# Side-chain changes in a minibinder against a YugN-like family protein

The target was a YugN-like family protein from Bacillales.

Target sequence: MKFESFGIENITADLNRLDDLMPQYGLIRAEQWDYERVSYDRKFELKEGIFYLRILGYATEGDVGAHRAVIKLMVPLLGKHYYPHGVEYGEGEDFPSSLVKQSEKILAQVKEELTQFNGL

Starting binder sequence: QTEFERTQRRKEALQARLRRRRARYRARGNGGAATPAEAEEDQRLNEELNPLMTKLVWMRYAMAHQ

Predicted starting complex, target first:
């Protein structure tokens, strides 16, 4: 599931700012694959299963490994954890309405924080 | 080839392409800036990459919860 109209996509922010902000909303920095991208993931353990809200970003300036980077955020994604025989990206998957609403609330709060300090 | 392996191979190809493009910008000596056209293409490539990286991470989460 994509959250295209929540105003997160294309926000730019300093990496240190994101690392301070995202954990306040349960968005934990995922394992690093390279020096050009970061991911902030929040896990939801529900009766219906395990779900993740993810915000990926990539460096437009600097280097993630050096902790001096300007990060451009991408469209937030919500997905369901599946057993090893199948992985559904969230397309065609039914998400609990309470999970969707909670995710939207988190994204609105993150957006508000980031736009309050635009350019920092 | 499995879905995982196909997804990983495509992800790696896109990442390698983005790394080469960024290396080219840095080599210009103008602070590593992309032109507007290059920035638009980089955004398009990252938009293609995001769902692949996300799928692979969630597949790893799924395996960890077995």
């Amino acid at each position: 599931m994509k959250f295209e109209s929540f105003g997160i996509e294309n926000i730019t922010a300093d990496l240190n700012r994101l690392d301070d902000l995202m954990p306040q909303y349960g968005l934990i920095r995922a394992e690093q694959w390279d020096y050009e991208r970061v991911s902030y993931d929040r896990k939801f353990e529900l009766k219906e299963g395990i779900f993740y809200l993810r915000i990926l970003g990539y460096a437009t300036e600097g280097d993630v490994g050096a902790h001096r980077a300007v990060i451009k955020l991408m469209v937030p994604l919500l997905g369901k954890h599946y057993y090893p025989h199948g992985v559904e990206y969230g397309e065609g998957e039914d998400f609990p309405s309470s999970l969707v609403k909670q995710s939207e609330k988190i994204l609105a709060q993150v957006k508000e924080e980031l736009t309050q300090f635009n350019g920092l | 080839q499995t879905e995982f392996e196909r997804t990983q191979r495509r992800k790696e190809a896109l990442q390698a392409r983005l790394r080469r493009r960024r290396a080219r910008y840095r080599a210009r000596g103008n602070g590593g800036a992309a032109t507007p056209a290059e920035a638009e293409e980089d955004q398009r490539l990252n938009e293609e990459l995001n769902p692949l990286m996300t799928k692979l991470v969630w597949m790893r989460y799924a395996m960890a919860h077995q």

All structures and binding outcomes described here were computed, and none was measured.

## W58R

With W58R, in the binder's second helix, the design was predicted to underperform the incumbent, here the starting sequence. Neither could be placed reliably on the target, so contacts could not explain the difference. The change was dropped.

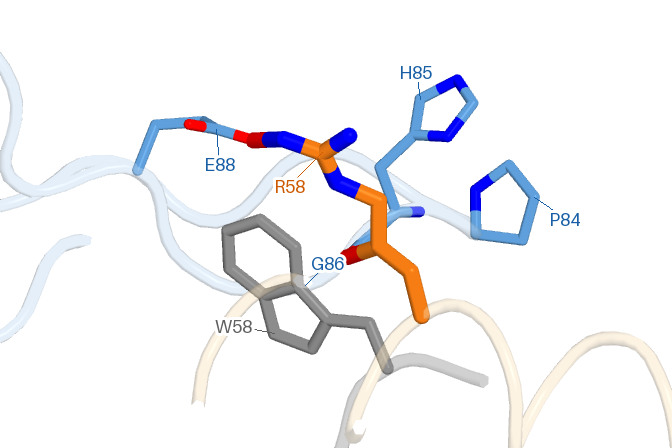
W58R near target P84, H85, G86 and E88, with the old binder laid onto the new pose (old side chain gray, new orange, target residues blue). The close-ups each come from a single predicted structure, whose polar contacts are dashed; the text follows the consensus of the predictions, so the two can differ.

## N50A

Under N50A, in the second helix, predicted affinity went up. The binder now adopted a defined pose, with A50 lightly touching target W33, L56 and M74. A small nonpolar side chain probably suited this hydrophobic patch better than a polar amide. This design became the incumbent.

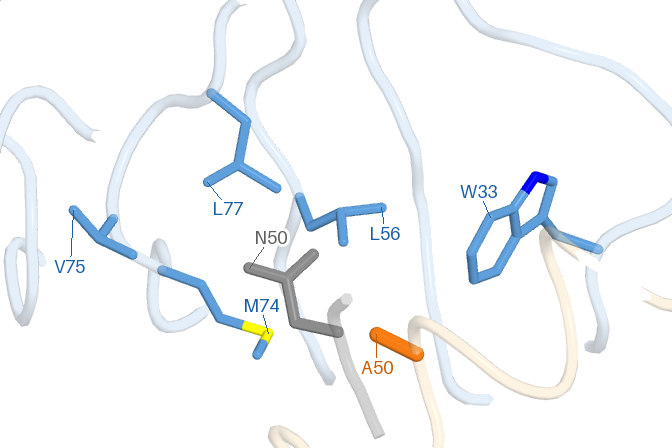
N50A beside target W33, L56, M74, V75 and L77.

## W58R on the N50A background

Once W58R was added, the binder was expected to grip the target far more loosely than the incumbent did. Binder W58 had rested against target H81, G86 and V87, whereas the variant had no dependable pose. The broad indole ring seemed to be an important anchor at this stage, and it was retained.

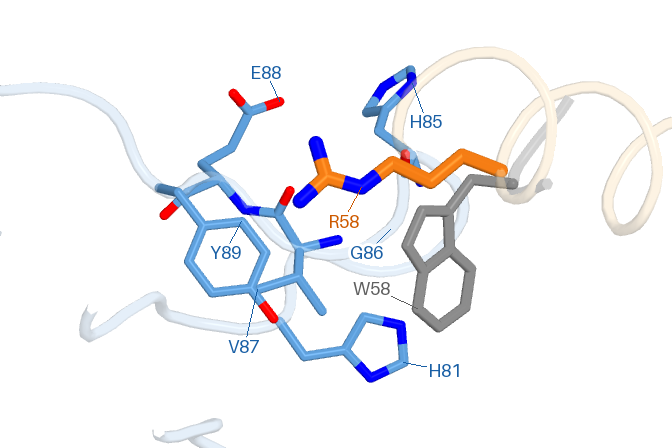
W58R, with the variant laid onto the earlier design's pose, near target H81, G86, V87 and E88.

## D42L and N46H

Together, D42L and N46H in the second helix hurt predicted binding severely. Binder D42 had only grazed target Y58, while N46 had hydrogen-bonded to target R37 and lain against Y58 and M74. No convincing pose remained. Losing N46 was the likelier cause, although the pair did not separate the two effects. Both changes were discarded.

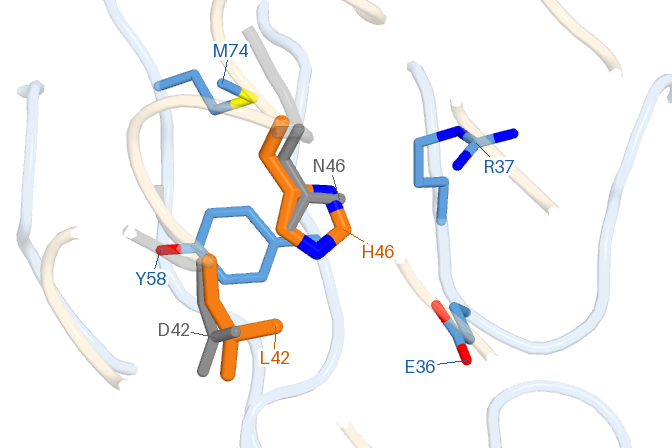
D42L and N46H with target E36, R37, Y58 and M74.

## V57E and R60I

The design carrying V57E and R60I, both in the second helix, was predicted to outperform the incumbent. Binder V57 had brushed target Q32, whereas E57 formed a salt bridge with target R54. Binder R60 had lacked a stable partner, and I60 just reached target W33. Nearby, binder Y61 and A62 gained contact with target P84 and H85, respectively. The charge pair offered a plausible explanation, but neither change was tested alone. Both were carried forward.

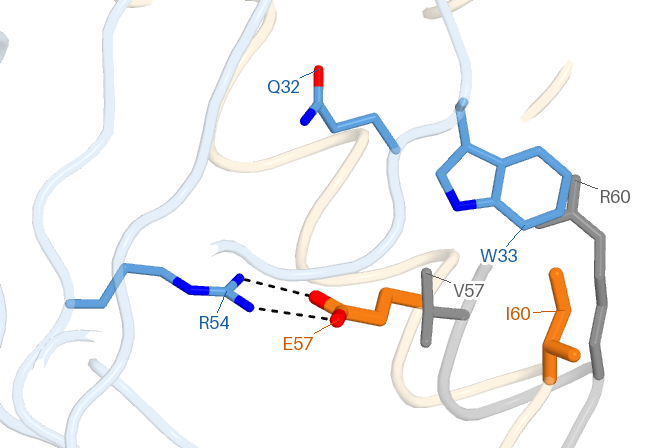
V57E and R60I with target Q32, W33 and R54.

## L49R

Under L49R, computed affinity fell sharply. Binder L49, in the second helix, had lain against target R37, and the variant could not be positioned with confidence. Bringing a second positive charge to that arginine probably replaced packing with repulsion. Leucine stayed.

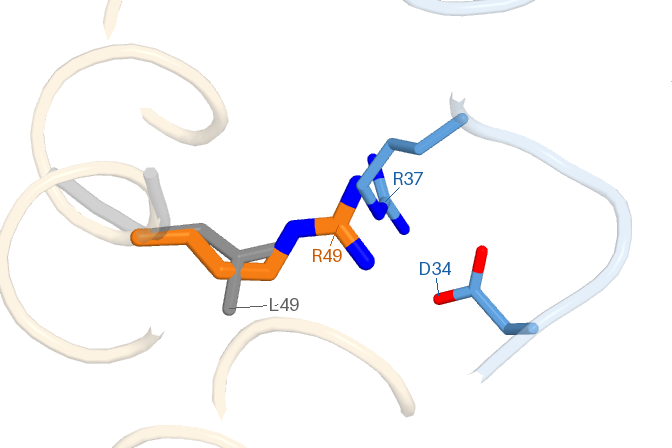
L49R, with the variant laid onto the earlier design's pose, near target D34 and R37.

## L18N

Once L18N was made in the first helix, the modelled grip was far looser than the incumbent's. Binder L18 had made only marginal contact with target R37, too little to explain why the variant lost its defined pose. Asparagine, a poor helix former, may have unsettled the binder's own fold. The change was rejected.

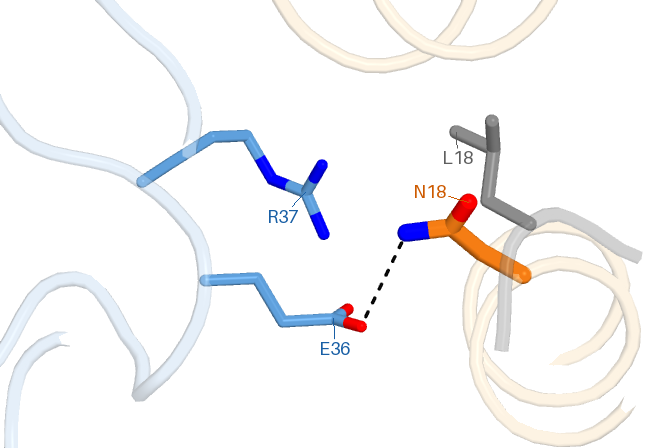
L18N near target E36 and R37.

## N46G

Evaluated next, N46G greatly hurt predicted binding. Glycine removed the side chain that had hydrogen-bonded to target R37 and rested on target Y58, and no reliable pose survived. This supported a role for the amide of binder N46, although glycine could also have loosened the helix. The incumbent stood.

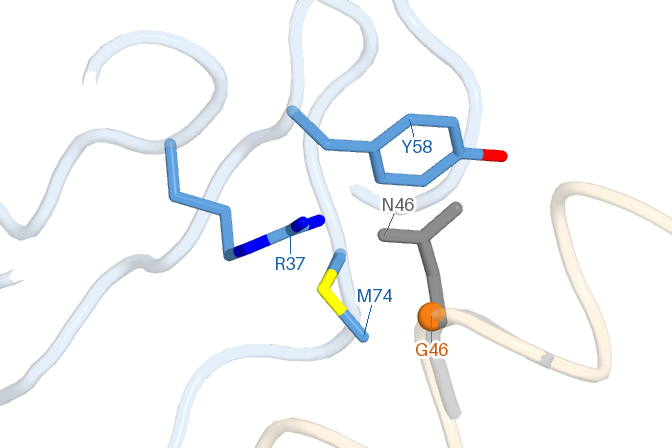
N46G, with the variant laid onto the earlier design's pose, near target R37, Y58 and M74.

## M53Y

With M53Y, the design ranked below the incumbent in predicted binding. Binder M53, in the second helix, had touched both target W33 and R37, but Y53 kept only W33. Binder A50 also lost its packing with target M74, and binder A62 with target H85, although binder H65 gained a backbone hydrogen bond to target Y83. The rigid ring probably fitted less well than flexible methionine, which was kept.

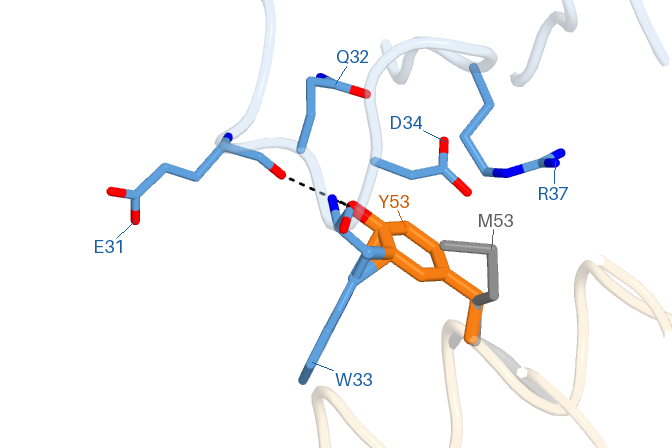
M53Y among target Q32, W33, D34 and R37.

## E47Y

Under E47Y, in the second helix, predicted affinity rose. Binder E47 had placed a negative charge close to target E9. Y47 instead hydrogen-bonded to E9 and to the backbone of target V75, while packing against M74 and V75. Binder R22 also gained a salt bridge with target D63. Tyrosine apparently relieved repulsion while suiting both the polar and nonpolar parts of this site. The design became the incumbent.

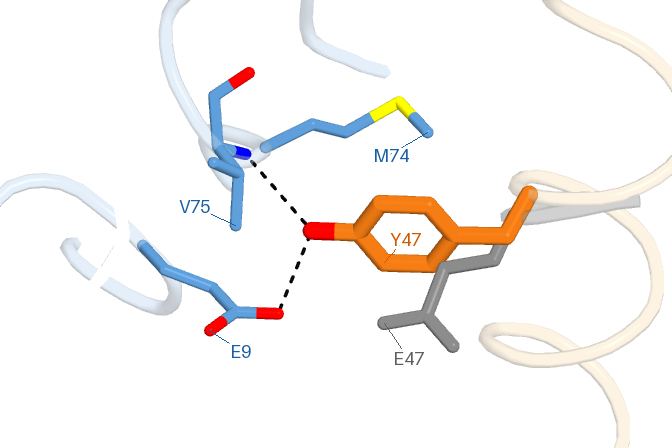
E47Y with target E9, M74 and V75.

## Y61Q

Once Y61Q was made, the binder was expected to hold the target about as tightly as the incumbent did. Binder Y61, late in the second helix, had nestled against target H81, Y83 and P84, whereas Q61 made no persistent contact. The contacts did not explain why this loss was tolerated. The change was not adopted.

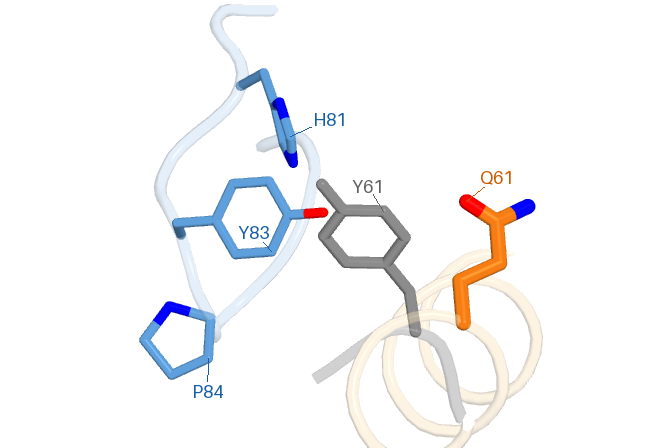
Y61Q near target H81, Y83 and P84.

## Q15I and L49M

In combination, Q15I and L49M weakened predicted binding. Binder Q15, in the first helix, had hydrogen-bonded to target D34, while I15 merely skimmed D34 and R37. Binder M49 preserved leucine's packing against target R37. Elsewhere, binder Q43 gained a hydrogen bond to target K72, and binder R22 lost its bridge to target D63. The lost polar contacts may have mattered most, but neither change could be blamed individually, and neither was kept.

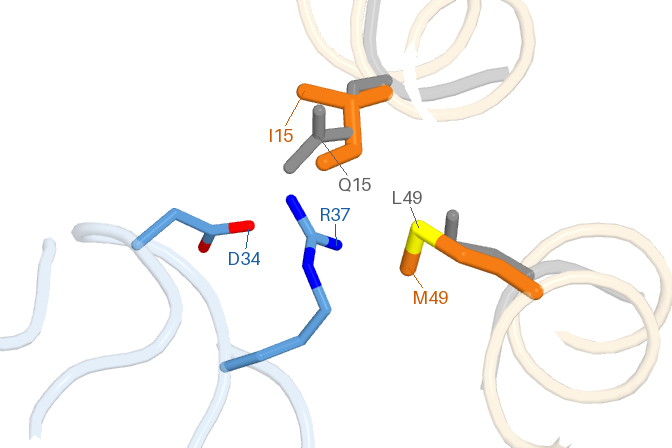
Q15I and L49M with target D34 and R37.

## T54L

The T54L design was predicted to match the incumbent. This second-helix position gave up a hydrogen bond to target R54 but stayed against target Y89. Binder Q43 gained a hydrogen bond to target K72, and binder W58 gained packing with target H85, perhaps offsetting the loss. Threonine was retained.

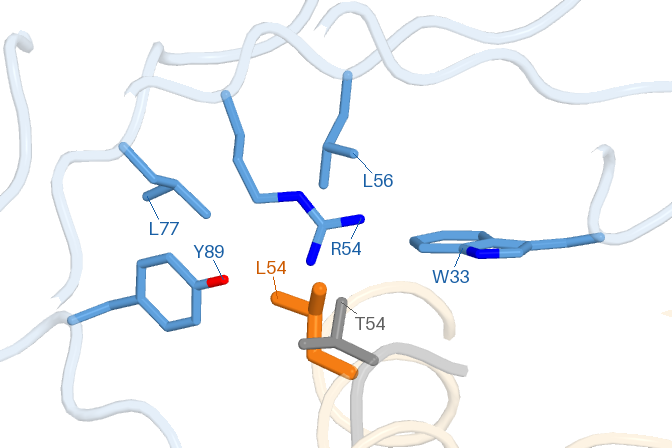
T54L among target W33, R54, L56, L77 and Y89.

## H65M

Under H65M, near the binder's C-terminus, computed affinity held steady. Histidine and methionine both lay against target Y83, suggesting that this contact did not depend on the imidazole ring. The incumbent was unchanged.

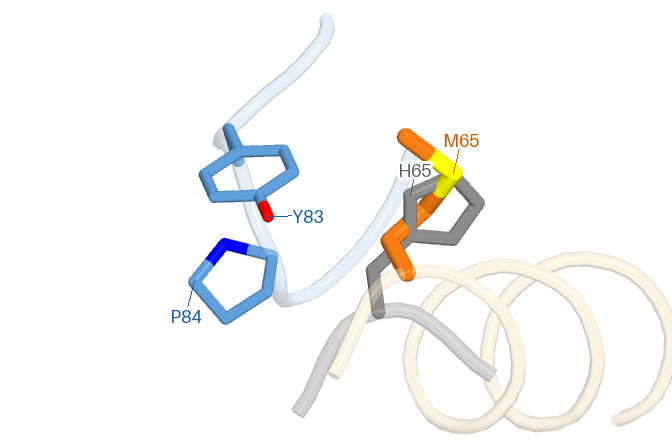
H65M beside target Y83 and P84.

## A39E

With A39E in place, the modelled grip was about as tight as the incumbent's. Neither side chain at this second-helix position made lasting contact with the target, which probably explained the indifference to added charge. Alanine remained.

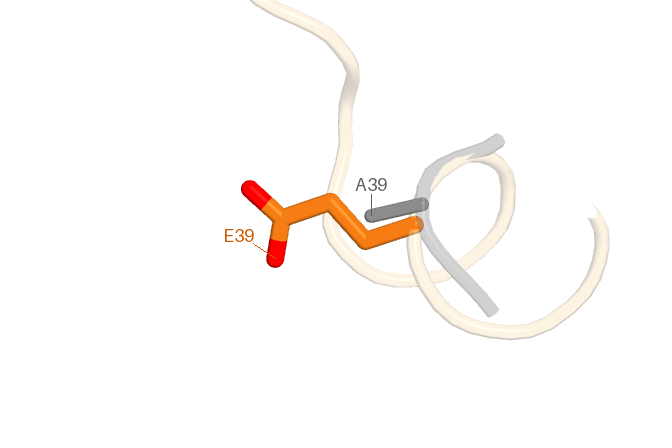
A39E, with no target residue close enough to be drawn.

## W58R on the E47Y, N50A, V57E and R60I background

Evaluated in this background, W58R helped predicted binding. Binder R58 gave up tryptophan's contact with target H81, kept G86 and V87, and formed a salt bridge with target E88. Binder Y61 gained a hydrogen bond to target H81 and packing with H85 and G86. Two links were lost, from binder R22 to target D63 and from binder T54 to target R54.

The same change had twice lowered predicted binding. Plausibly, the intervening changes now held the pose well enough for the indole to be traded for a charge pair. This design became the incumbent.

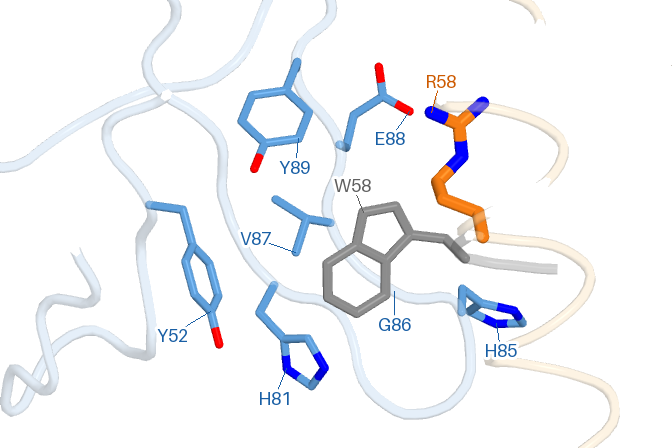
W58R with target H81, H85, G86, V87 and E88.

## Y61N

With Y61N, the design was predicted to fall short of the incumbent. Binder Y61 had hydrogen-bonded to target H81 and spread across H81, Y83, P84, H85 and G86. N61 reached only H85, through packing and a hydrogen bond to its backbone. Binder R58 and A62 also gained contact with target H85, while R58 lost target V87. The short amide probably covered too little of this surface, and tyrosine was kept.

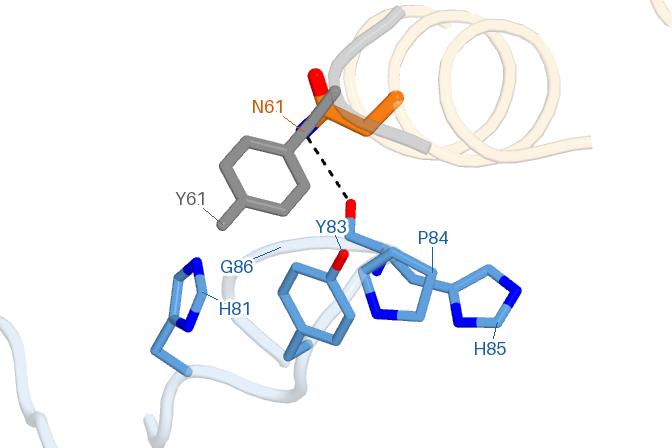
Y61N with target H81, Y83, P84, H85 and G86.

## Y61H

Under Y61H, predicted affinity went down. Binder H61 stayed against target P84, H85 and G86 and hydrogen-bonded to the P84 backbone, but lost H81 and Y83. Binder R58 gained contact with target H85. Like asparagine, histidine lacked tyrosine's hydrogen bond to H81. That bond had appeared only with R58, which may explain why Y61Q was tolerated earlier. The incumbent was retained.

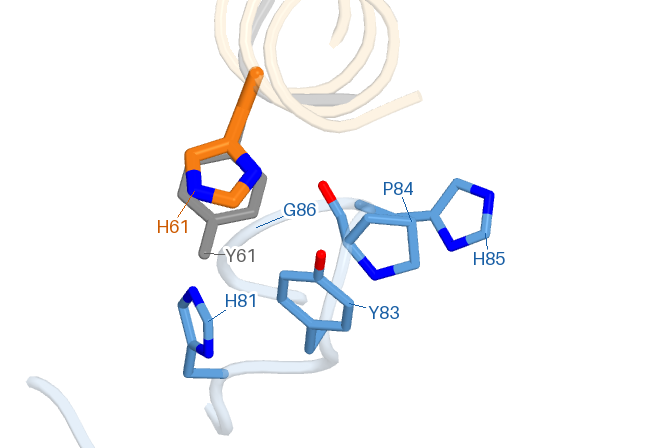
Y61H with target H81, Y83, P84, H85 and G86.

## The final design and the target's preferences

The best design in the series carried E47Y, N50A, V57E, W58R and R60I. It ranked far above the start in predicted binding, and its interface was modelled with confidence.

Final binder sequence: QTEFERTQRRKEALQARLRRRRARYRARGNGGAATPAEAEEDQRLNYELAPLMTKLERMIYAMAHQ

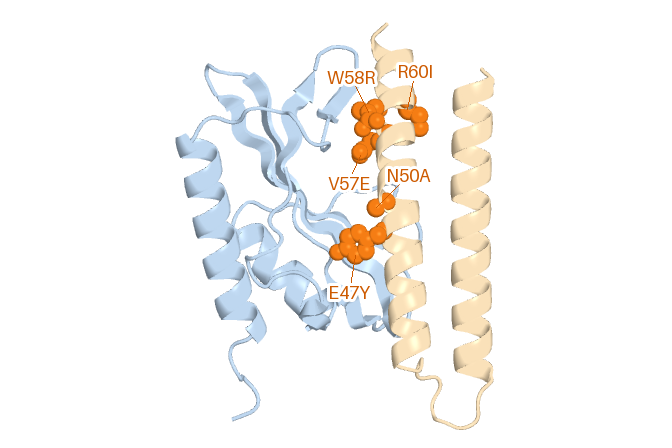
The final complex, with the target pale blue, the binder pale orange and the side chains that differ from the start as orange spheres.

The predictions favored an interface carried mainly by the binder's second helix. Around target W33 and R37, they preferred a hydrogen-bonding amide at binder position 46, leucine at 49, a small nonpolar residue at 50 and flexible methionine at 53. They favored tyrosine at 47, facing target E9, M74 and V75, and at 61, facing target H81 and Y83 to G86. Complementary charges paired binder E57 with target R54, a change tested only alongside R60I, and binder R58 with target E88, which helped only once the other retained changes were present. Further polar links joined binder Q15 to target D34, binder R22 to target E36, and binder Q43 to target E9 and K72.

Binder positions 39, 54 and 65 each tolerated the one alternative tried. The predictions disfavored like charges opposite target E9 or R37, a bulky ring at binder position 53, asparagine at 18, and replacement of binder N46. They also argued against removing binder W58 before the rest of the interface was secure, and against shortening binder Y61 once R58 was in place.